Antibody variants against a CopC domain protein

The antibody Fv examined here covers a patch of loops and neighbouring strands on a CopC domain-containing protein from Komagataeibacter, a surface where charged and nonpolar side chains lie close together. All structures and all effects of edits are computed predictions, not measurements.

Target sequence: MLRMLGLSATLSGAVVAQACAAPALVHSDPAPGARVAAGNVAVKLTFDTVIDPFRARLLLLGPSGVPQLLPASPIDDEQQSIATSVALTPGHYVLHWRMRARTGDPVQGTLPFDVGAPAAPVAAR

Starting design: VH: QVQLVQSGAEVKKPGASVKVSCKGSGYTFTYYSLHWVRQAPGQRLEWIGEIELNHNEIKYNQKFKGRVTLTVDISASTAYMELSSLRSEDTAVYYCARNEFHPSLFIWGQGTLVTVSS VL: DVVMTQSPLSLPVTPGEPASISCRSSQSLLHSNGLYHFNWYLQKPGQSPQLLIYGVSYLVSGVPDRFSGSGSGTDFTLKISRVEAEDVGVYYCMQTVQTPYTFGQGTKVEIK

Co-folded model of the target and the binder:
Amino acid sequence: MLRMLGLSATLSGAVVAQACAAPALVHSDPAPGARVAAGNVAVKLTFDTVIDPFRARLLLLGPSGVPQLLPASPIDDEQQSIATSVALTPGHYVLHWRMRARTGDPVQGTLPFDVGAPAAPVAAR
Amino acid sequence: QVQLVQSGAEVKKPGASVKVSCKGSGYTFTYYSLHWVRQAPGQRLEWIGEIELNHNEIKYNQKFKGRVTLTVDISASTAYMELSSLRSEDTAVYYCARNEFHPSLFIWGQGTLVTVSS
Amino acid sequence: DVVMTQSPLSLPVTPGEPASISCRSSQSLLHSNGLYHFNWYLQKPGQSPQLLIYGVSYLVSGVPDRFSGSGSGTDFTLKISRVEAEDVGVYYCMQTVQTPYTFGQGTKVEIK
Repeated sequence: MLRMLGLSATLSGAVVAQACAAPALVHSDPAPGARVAAGNVAVKLTFDTVIDPFRARLLLLGPSGVPQLLPASPIDDEQQSIATSVALTPGHYVLHWRMRARTGDPVQGTLPFDVGAPAAPVAAR
Repeated sequence: QVQLVQSGAEVKKPGASVKVSCKGSGYTFTYYSLHWVRQAPGQRLEWIGEIELNHNEIKYNQKFKGRVTLTVDISASTAYMELSSLRSEDTAVYYCARNEFHPSLFIWGQGTLVTVSS
Repeated sequence: DVVMTQSPLSLPVTPGEPASISCRSSQSLLHSNGLYHFNWYLQKPGQSPQLLIYGVSYLVSGVPDRFSGSGSGTDFTLKISRVEAEDVGVYYCMQTVQTPYTFGQGTKVEIK
């Protein structure tokens, strides 16, 4: 009985199971289905927990039909966001992403977006 | 449990070929890359190549290109490394190892001793 | 090819004392993603290598916190704050910035 109570307390104390929880995407820029200007397109994915940038994969599919692997870079000290940038011509694109926290199973998803005409020159304003 | 289980030890003569198998279990086989690394007796680890299953992409160490072939049987969750035109210098333990995306080799097979002798 | 050079190659240690292993690369290991692609492995006697540290300083889950990694550019260090008997074996550094991926010569850690 006393040993069982001690084990129960130990199991409760190990409730860092949150560190094992799968990451959830909570924000993206561009938003899913958004239209952005052609040229250098920035992409940012933000998760509800710390992610491991060494075990993230970003794969872009666009009009060419040839997958393009993009470098994933952390962009904040909290390590909950990953970013990339890529020069794109007009068309429909889908970013396939795979992420994980330091422990637990990977999660994956997609980010569809469209690329339109190049942005107007800023200096003209 | 995530495991990589390799085929057993092999003894070969110079000029022959060897094919080492590596069976993955406990995970979704196509989500990860498999690498091959060898270690001759008393020597450092030496990277042979990688097969990335999501892109169907293969990379070889140029030292072995032309003698090594990496293949996979997805339905059997098994990768293979074939090394041809064997020399005594190819005597080594051959490992398969799994990474996520970047080649930090988290999971290793038990190793396969290949002995090349007359 | 990126050459990885470890020192020392042999490191006799006394249990309870600190230990340090250096690894230097022939070129920067900074990847285009802004991260250093550099790993440390331990091969215990009769075993397969095991990953200890990736990305210079990220400890693999289950690796004791007496292990730490640091460095940048071409100069990297593995430290063990208090060596224990189970820490014996050969330590290898590895770069994964460009193919062929390459390992250092190894540092054999053994009890005095």

Numbering runs sequentially along each chain. Binder residues are marked VH or VL, and unmarked residues belong to the target. Each step is made on the running best, initially the starting design, and compared with it.

Problem 1. What does VH Phe101→Asp, in CDR-H3, do?

Solution. Predicted binding is essentially unchanged, and the edit is not kept. The phenylalanine rests against the target's Leu69, whereas the aspartate only grazes residues such as Phe54, Ala56 and Arg57 and forms no salt bridge. The ring's contact seems to be worth little here.

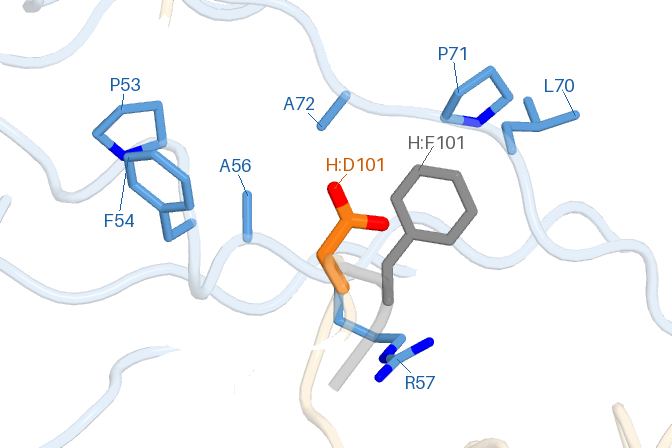
VH Phe101→Asp, with the old binder laid onto the new pose, the old side chain gray, the new one orange, and target residues including Phe54, Ala56 and Arg57 blue. Throughout, dashed lines are the polar contacts of just the one model drawn; the text goes by what most predictions agree on, which may be fewer bonds.

Problem 2. How do VH Asn54→Ile in CDR-H2 and VL Gly55→Asn in CDR-L2 fare together?

Solution. The pair ranks worse. Beforehand, VH Asn54 just brushes Arg57, as VL Gly55 does Phe54. The variant cannot be placed reliably on the target, so its contacts offer no explanation and neither edit can be singled out.

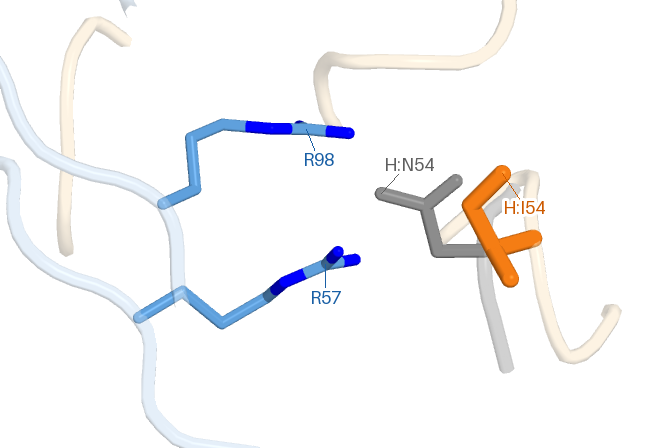
VH Asn54→Ile near target Arg57 and Arg98, with the variant laid onto the earlier design's pose.

Problem 3. What follows from the framework edit VL Tyr54→His?

Solution. The modelled interface deteriorates. The tyrosine hydrogen-bonds to Asp52 and lies against both Asp52 and Phe54. With histidine the binding arrangement is uncertain, but the shorter side chain plausibly cannot do both jobs.

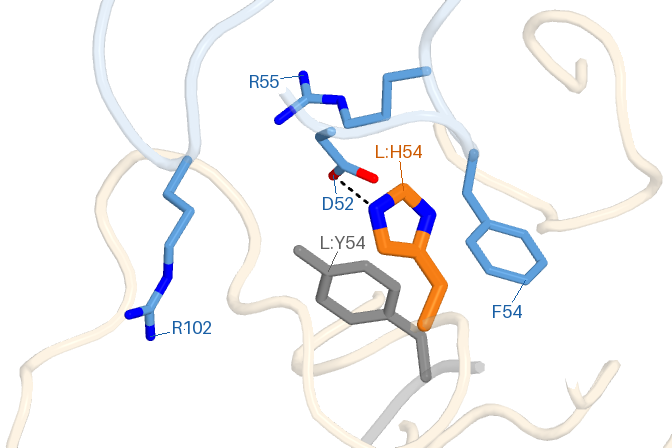
VL Tyr54→His with target Asp52, Phe54, Arg55 and Arg102.

Problem 4. How does CDR-L1 respond to VL Leu35→Trp?

Solution. Predicted binding is reduced. The leucine nestles against the nonpolar Pro53, Phe54 and Pro74. Tryptophan may be too bulky for that spot, though there is no dependable model of the variant to confirm it.

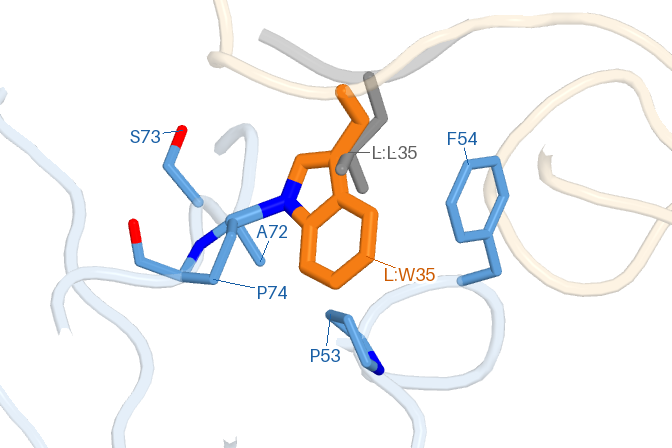
VL Leu35→Trp with target Pro53, Phe54 and Pro74.

Problem 5. What is the effect of VH Tyr31→Asp, in CDR-H1?

Solution. The modelled interface improves, and this variant becomes the running best. The tyrosine hardly reaches Arg98, while the aspartate forms salt bridges with Arg57 and Arg98. A negative charge beside these two strand arginines is the likely reason for the gain. Elsewhere, VL Asn33 acquires a hydrogen bond to the backbone of Ala72.

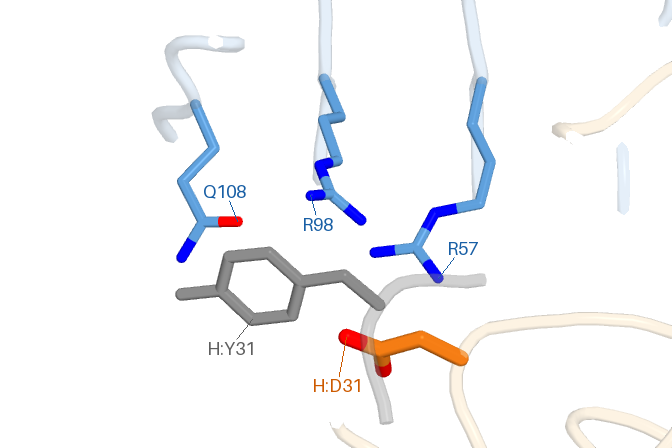
VH Tyr31→Asp with target Arg57, Arg98 and Gln108.

Problem 6. Where does VL Tyr58→Arg, in CDR-L2, rank?

Solution. It ranks about level and is not adopted. The tyrosine touches Asp52, Phe54 and Arg102 and hydrogen-bonds to the last. The arginine instead makes a salt bridge with Asp52 and lies along Pro53 and Phe54, while VH Asp31 settles against Arg98. One set of contacts apparently offsets the other.

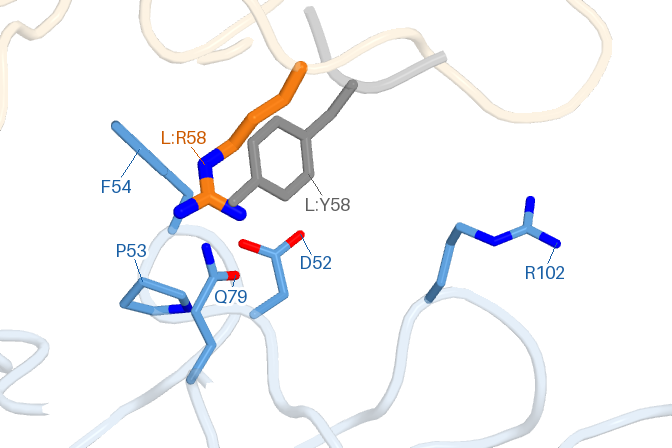
VL Tyr58→Arg with target Asp52, Pro53, Phe54 and Arg102.

Problem 7. What about VL Tyr58→Met at the same position?

Solution. Predicted binding holds steady, so the tyrosine stays. Methionine keeps only the packing against Arg102, without the hydrogen bond. Together with the previous step, this suggests that neither the ring nor its hydroxyl is essential.

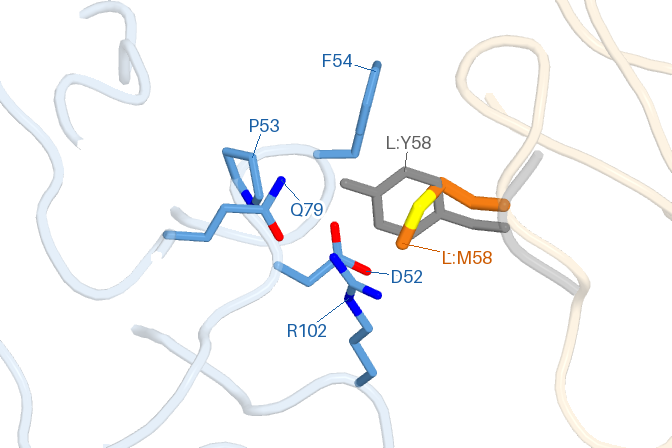
VL Tyr58→Met with target Asp52, Phe54 and Arg102.

Problem 8. What happens with VL Gly55→Phe, in CDR-L2?

Solution. The predicted loss is large. The glycine sits at the very edge of contact with Phe54, and the variant has no trustworthy placement. Both variants that add a side chain here rank lower, which hints at a lack of room, although the earlier one carries a second edit.

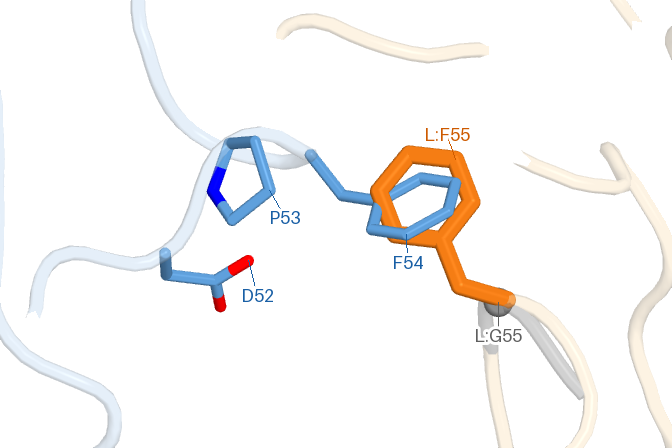
VL Gly55→Phe near target Asp52, Pro53 and Phe54, with the variant laid onto the earlier design's pose.

Problem 9. How does VH Phe106→Leu, in CDR-H3, fare?

Solution. The modelled interaction gets weaker. The phenylalanine lies against Arg55, but leucine finds no lasting contact. Also lost are the VH Glu100 salt bridge to Arg55, the VH Phe101 contact with Ala56 and the VL Asn33 bond to Ala72. Aromatic rings pair well with arginine's flat, charged end, which leucine probably cannot imitate.

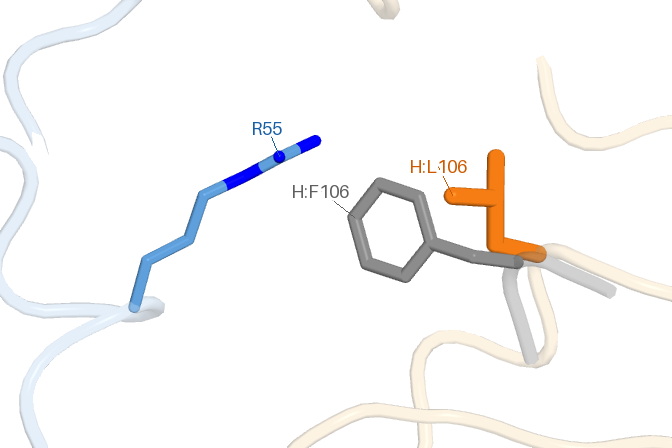
VH Phe106→Leu with target Arg55.

Problem 10. And how does VH Phe106→Trp fare?

Solution. Predicted binding is about the same, and phenylalanine is retained. Tryptophan preserves the contact with Arg55, although the VH Glu100 salt bridge again disappears. Since both replacements lose that bridge, the aromatic contact is the likelier explanation for the difference between them.

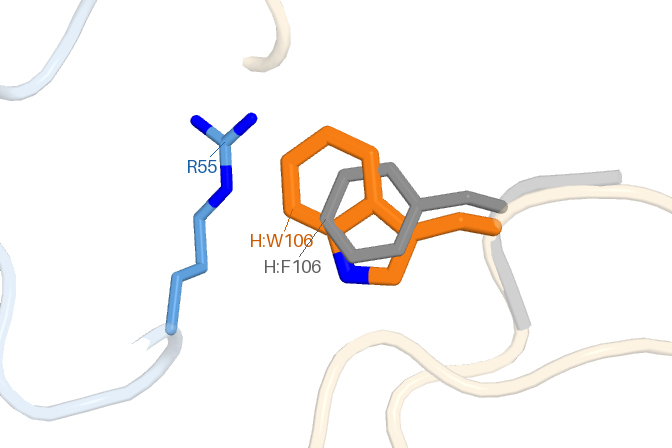
VH Phe106→Trp with target Arg55.

Problem 11. What results from combining VH Phe101→Asp in CDR-H3 with VL Ser61→Arg in CDR-L2?

Solution. The result is a predicted gain, and both edits enter the running best. By now VH Phe101 lies against Arg55, Ala56 and Arg57. The aspartate stays against both arginines and adds salt bridges to Arg98 and Arg100. VL Arg61 hydrogen-bonds to the backbone of Thr103, where serine has no stable contact. VH Asp31 gains a backbone hydrogen bond with Arg98, while VH Tyr32 loses its bond to Arg98 and VL His37 eases away from Phe54.

The aspartate alone makes no difference in step 1, but that design has another background and different contacts, so the credit cannot be divided between these edits.

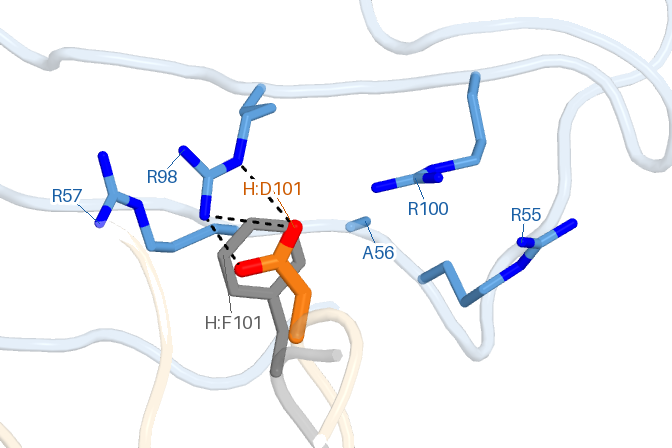
VH Phe101→Asp with target Arg55, Arg57, Arg98 and Arg100.

Problem 12. What do VH Asp101→Arg and VH His102→Leu do together in CDR-H3?

Solution. The modelled interface deteriorates sharply. In the running best, the aspartate pairs with Arg98 and Arg100 and the histidine leans on Phe54; the variant's contacts cannot be assigned. A positive charge among arginines would be expected to repel, but losing the histidine may also matter.

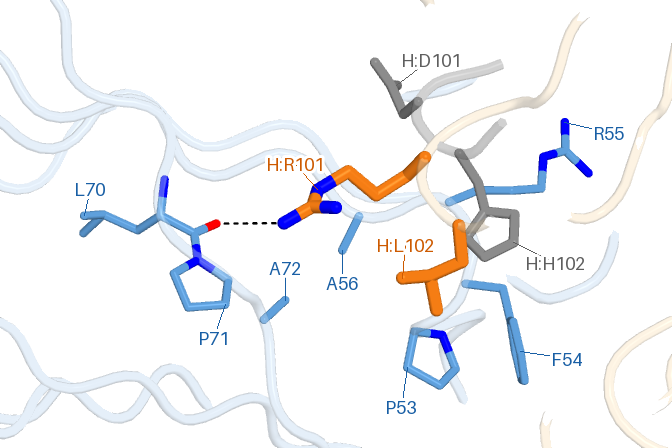
VH Asp101→Arg and VH His102→Leu with target Pro53, Phe54, Arg55 and Ala56.

Problem 13. Where does VH Phe106→Val, in CDR-H3, rank?

Solution. It ranks far worse. The ring that meets Arg55 is gone, and no reliable binding arrangement emerges. Valine, like leucine, is smaller and nonaromatic, supporting the inference that this position needs a broad aromatic face.

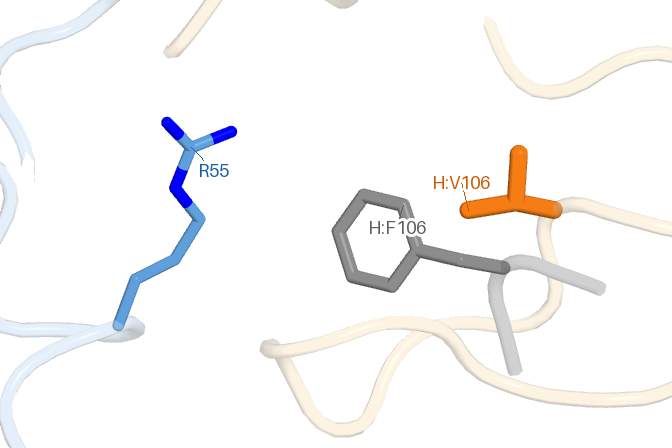
VH Phe106→Val with target Arg55.

Problem 14. What is the effect of VH His55→Ile, in CDR-H2?

Solution. Predicted binding is greatly improved, and the edit is carried forward. Histidine contacts Leu69, whereas isoleucine spreads across Pro67, Gln68 and Leu69. VH Glu52 also comes against Leu69, and VH Asp31 gains a salt bridge to Arg57. A branched hydrocarbon probably suits this largely nonpolar stretch better than a polar ring does.

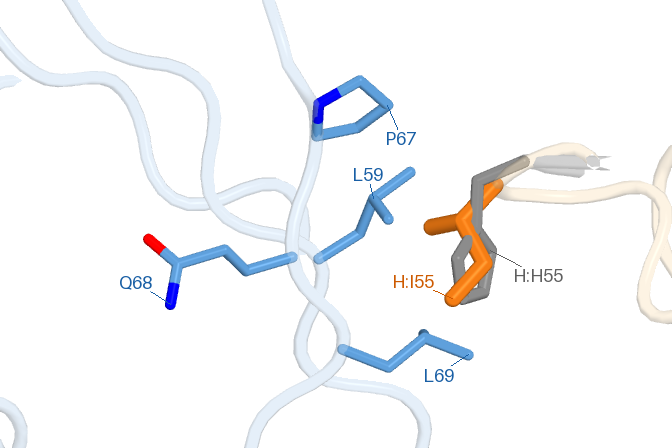
VH His55→Ile with target Leu59, Pro67, Gln68 and Leu69.

Problem 15. How do VH Asp31→Tyr in CDR-H1 and VL His37→Leu in CDR-L1 fare together?

Solution. The modelled interaction gets much weaker. The tyrosine keeps the backbone hydrogen bond with Arg98 but gives up the aspartate's salt bridges to Arg57 and Arg98. The leucine presses on Phe54, which the histidine only skims. Arg57 now pairs with VH Glu52 and VH Asp101 but loses its hydrogen bond from VH Asn54. The VH Asp101 bridge to Arg100 and the VL Tyr58 contact with Asp52 also go. This step alone cannot separate the two edits.

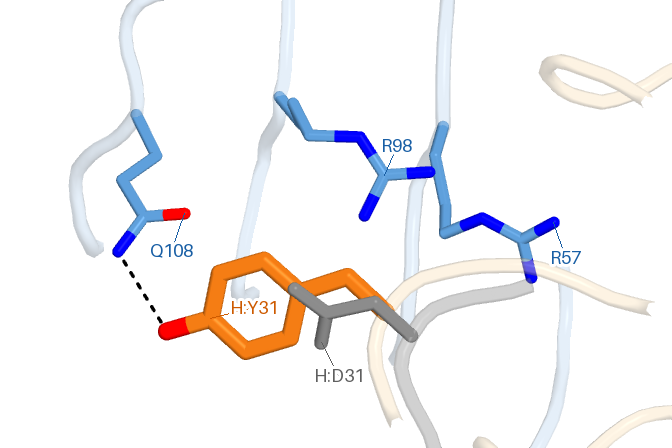
VH Asp31→Tyr with target Arg57, Arg98 and Gln108.

Problem 16. What does VH Asp31→Tyr do by itself?

Solution. Predicted binding is reduced. In place of the aspartate's salt bridges, tyrosine makes only glancing contact with Arg57, Arg98 and Gln108. CDR-H3 gains packing against Arg55 and Ala56, but VH Asp101 loses its bridge to Arg100 and VL Tyr58 leaves Pro53. This mirrors step 5. The loss is smaller than in step 15, suggesting that VL His37→Leu adds a cost there despite its closer contact.

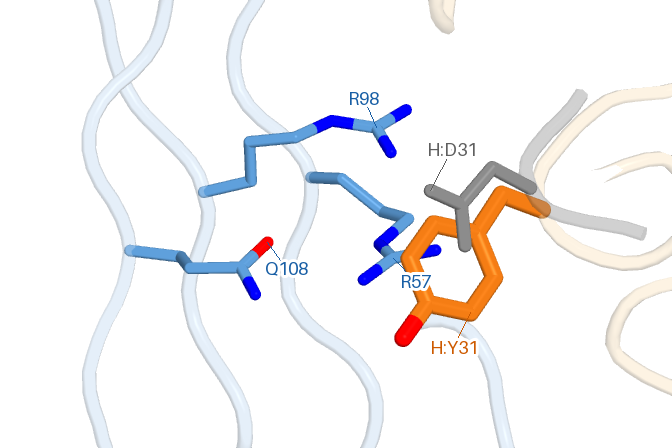
VH Asp31→Tyr alone, with target Arg57, Arg98 and Gln108.

Problem 17. What follows from VH Asn54→Tyr in CDR-H2 together with VH Asp101→Glu in CDR-H3?

Solution. The pair ranks worse. The tyrosine rests on Arg57 and Leu69 but lacks the asparagine's hydrogen bond to Arg57. The glutamate touches more of the surface and keeps the salt bridge to Arg98, but not the one to Arg100. VH Asp31 trades its Arg57 salt bridge for a backbone hydrogen bond, VH Glu52 leaves Leu69, and VH Ile55 leaves Gln68. The larger side chains may upset the polar network, though either edit could be responsible.

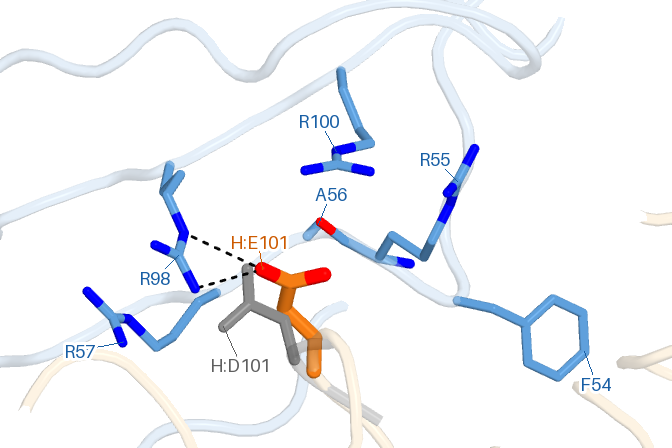
VH Asp101→Glu with target Arg55, Arg57, Arg98 and Arg100.

The best design overall is the variant from step 14, which ranks far better than the start. It carries VH Tyr31→Asp, VH His55→Ile, VH Phe101→Asp and VL Ser61→Arg.

Final design: VH: QVQLVQSGAEVKKPGASVKVSCKGSGYTFTDYSLHWVRQAPGQRLEWIGEIELNINEIKYNQKFKGRVTLTVDISASTAYMELSSLRSEDTAVYYCARNEDHPSLFIWGQGTLVTVSS VL: DVVMTQSPLSLPVTPGEPASISCRSSQSLLHSNGLYHFNWYLQKPGQSPQLLIYGVSYLVRGVPDRFSGSGSGTDFTLKISRVEAEDVGVYYCMQTVQTPYTFGQGTKVEIK

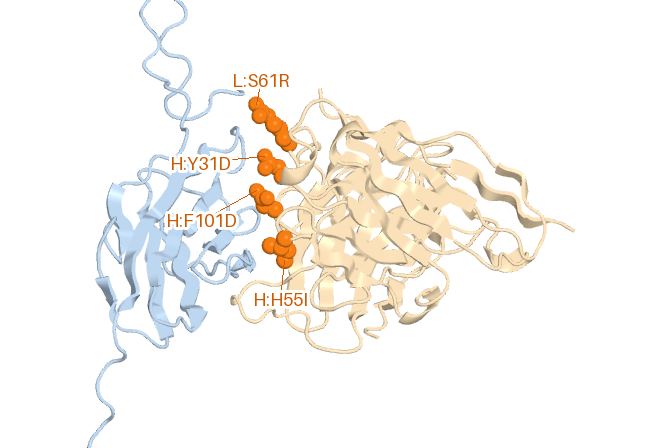
The whole final complex, with the target pale blue, the binder pale orange and the side chains that differ from the start as orange spheres.

Against this target, the predictions favor acidic side chains facing Arg57, Arg98 and Arg100. The evidence is clearest for VH Asp31, while VH Asp101 is favored in a design that also gains VL Arg61. They also favor a nonpolar VH Ile55 against Pro67 to Leu69, and an aromatic ring at VH position 106 against Arg55. Around Asp52, Pro53 and Phe54, they favor keeping VL Tyr54, VL Leu35 and VL Gly55, whereas VL position 58 accepts tyrosine, arginine or methionine.

The predictions argue against extra bulk at VL positions 35 and 55, histidine at VL position 54, and leucine or valine at VH position 106. On the less direct evidence of paired edits, they also discourage replacing VH Asp101 with arginine or glutamate, or disturbing VH Asn54, VH His102 and VL His37.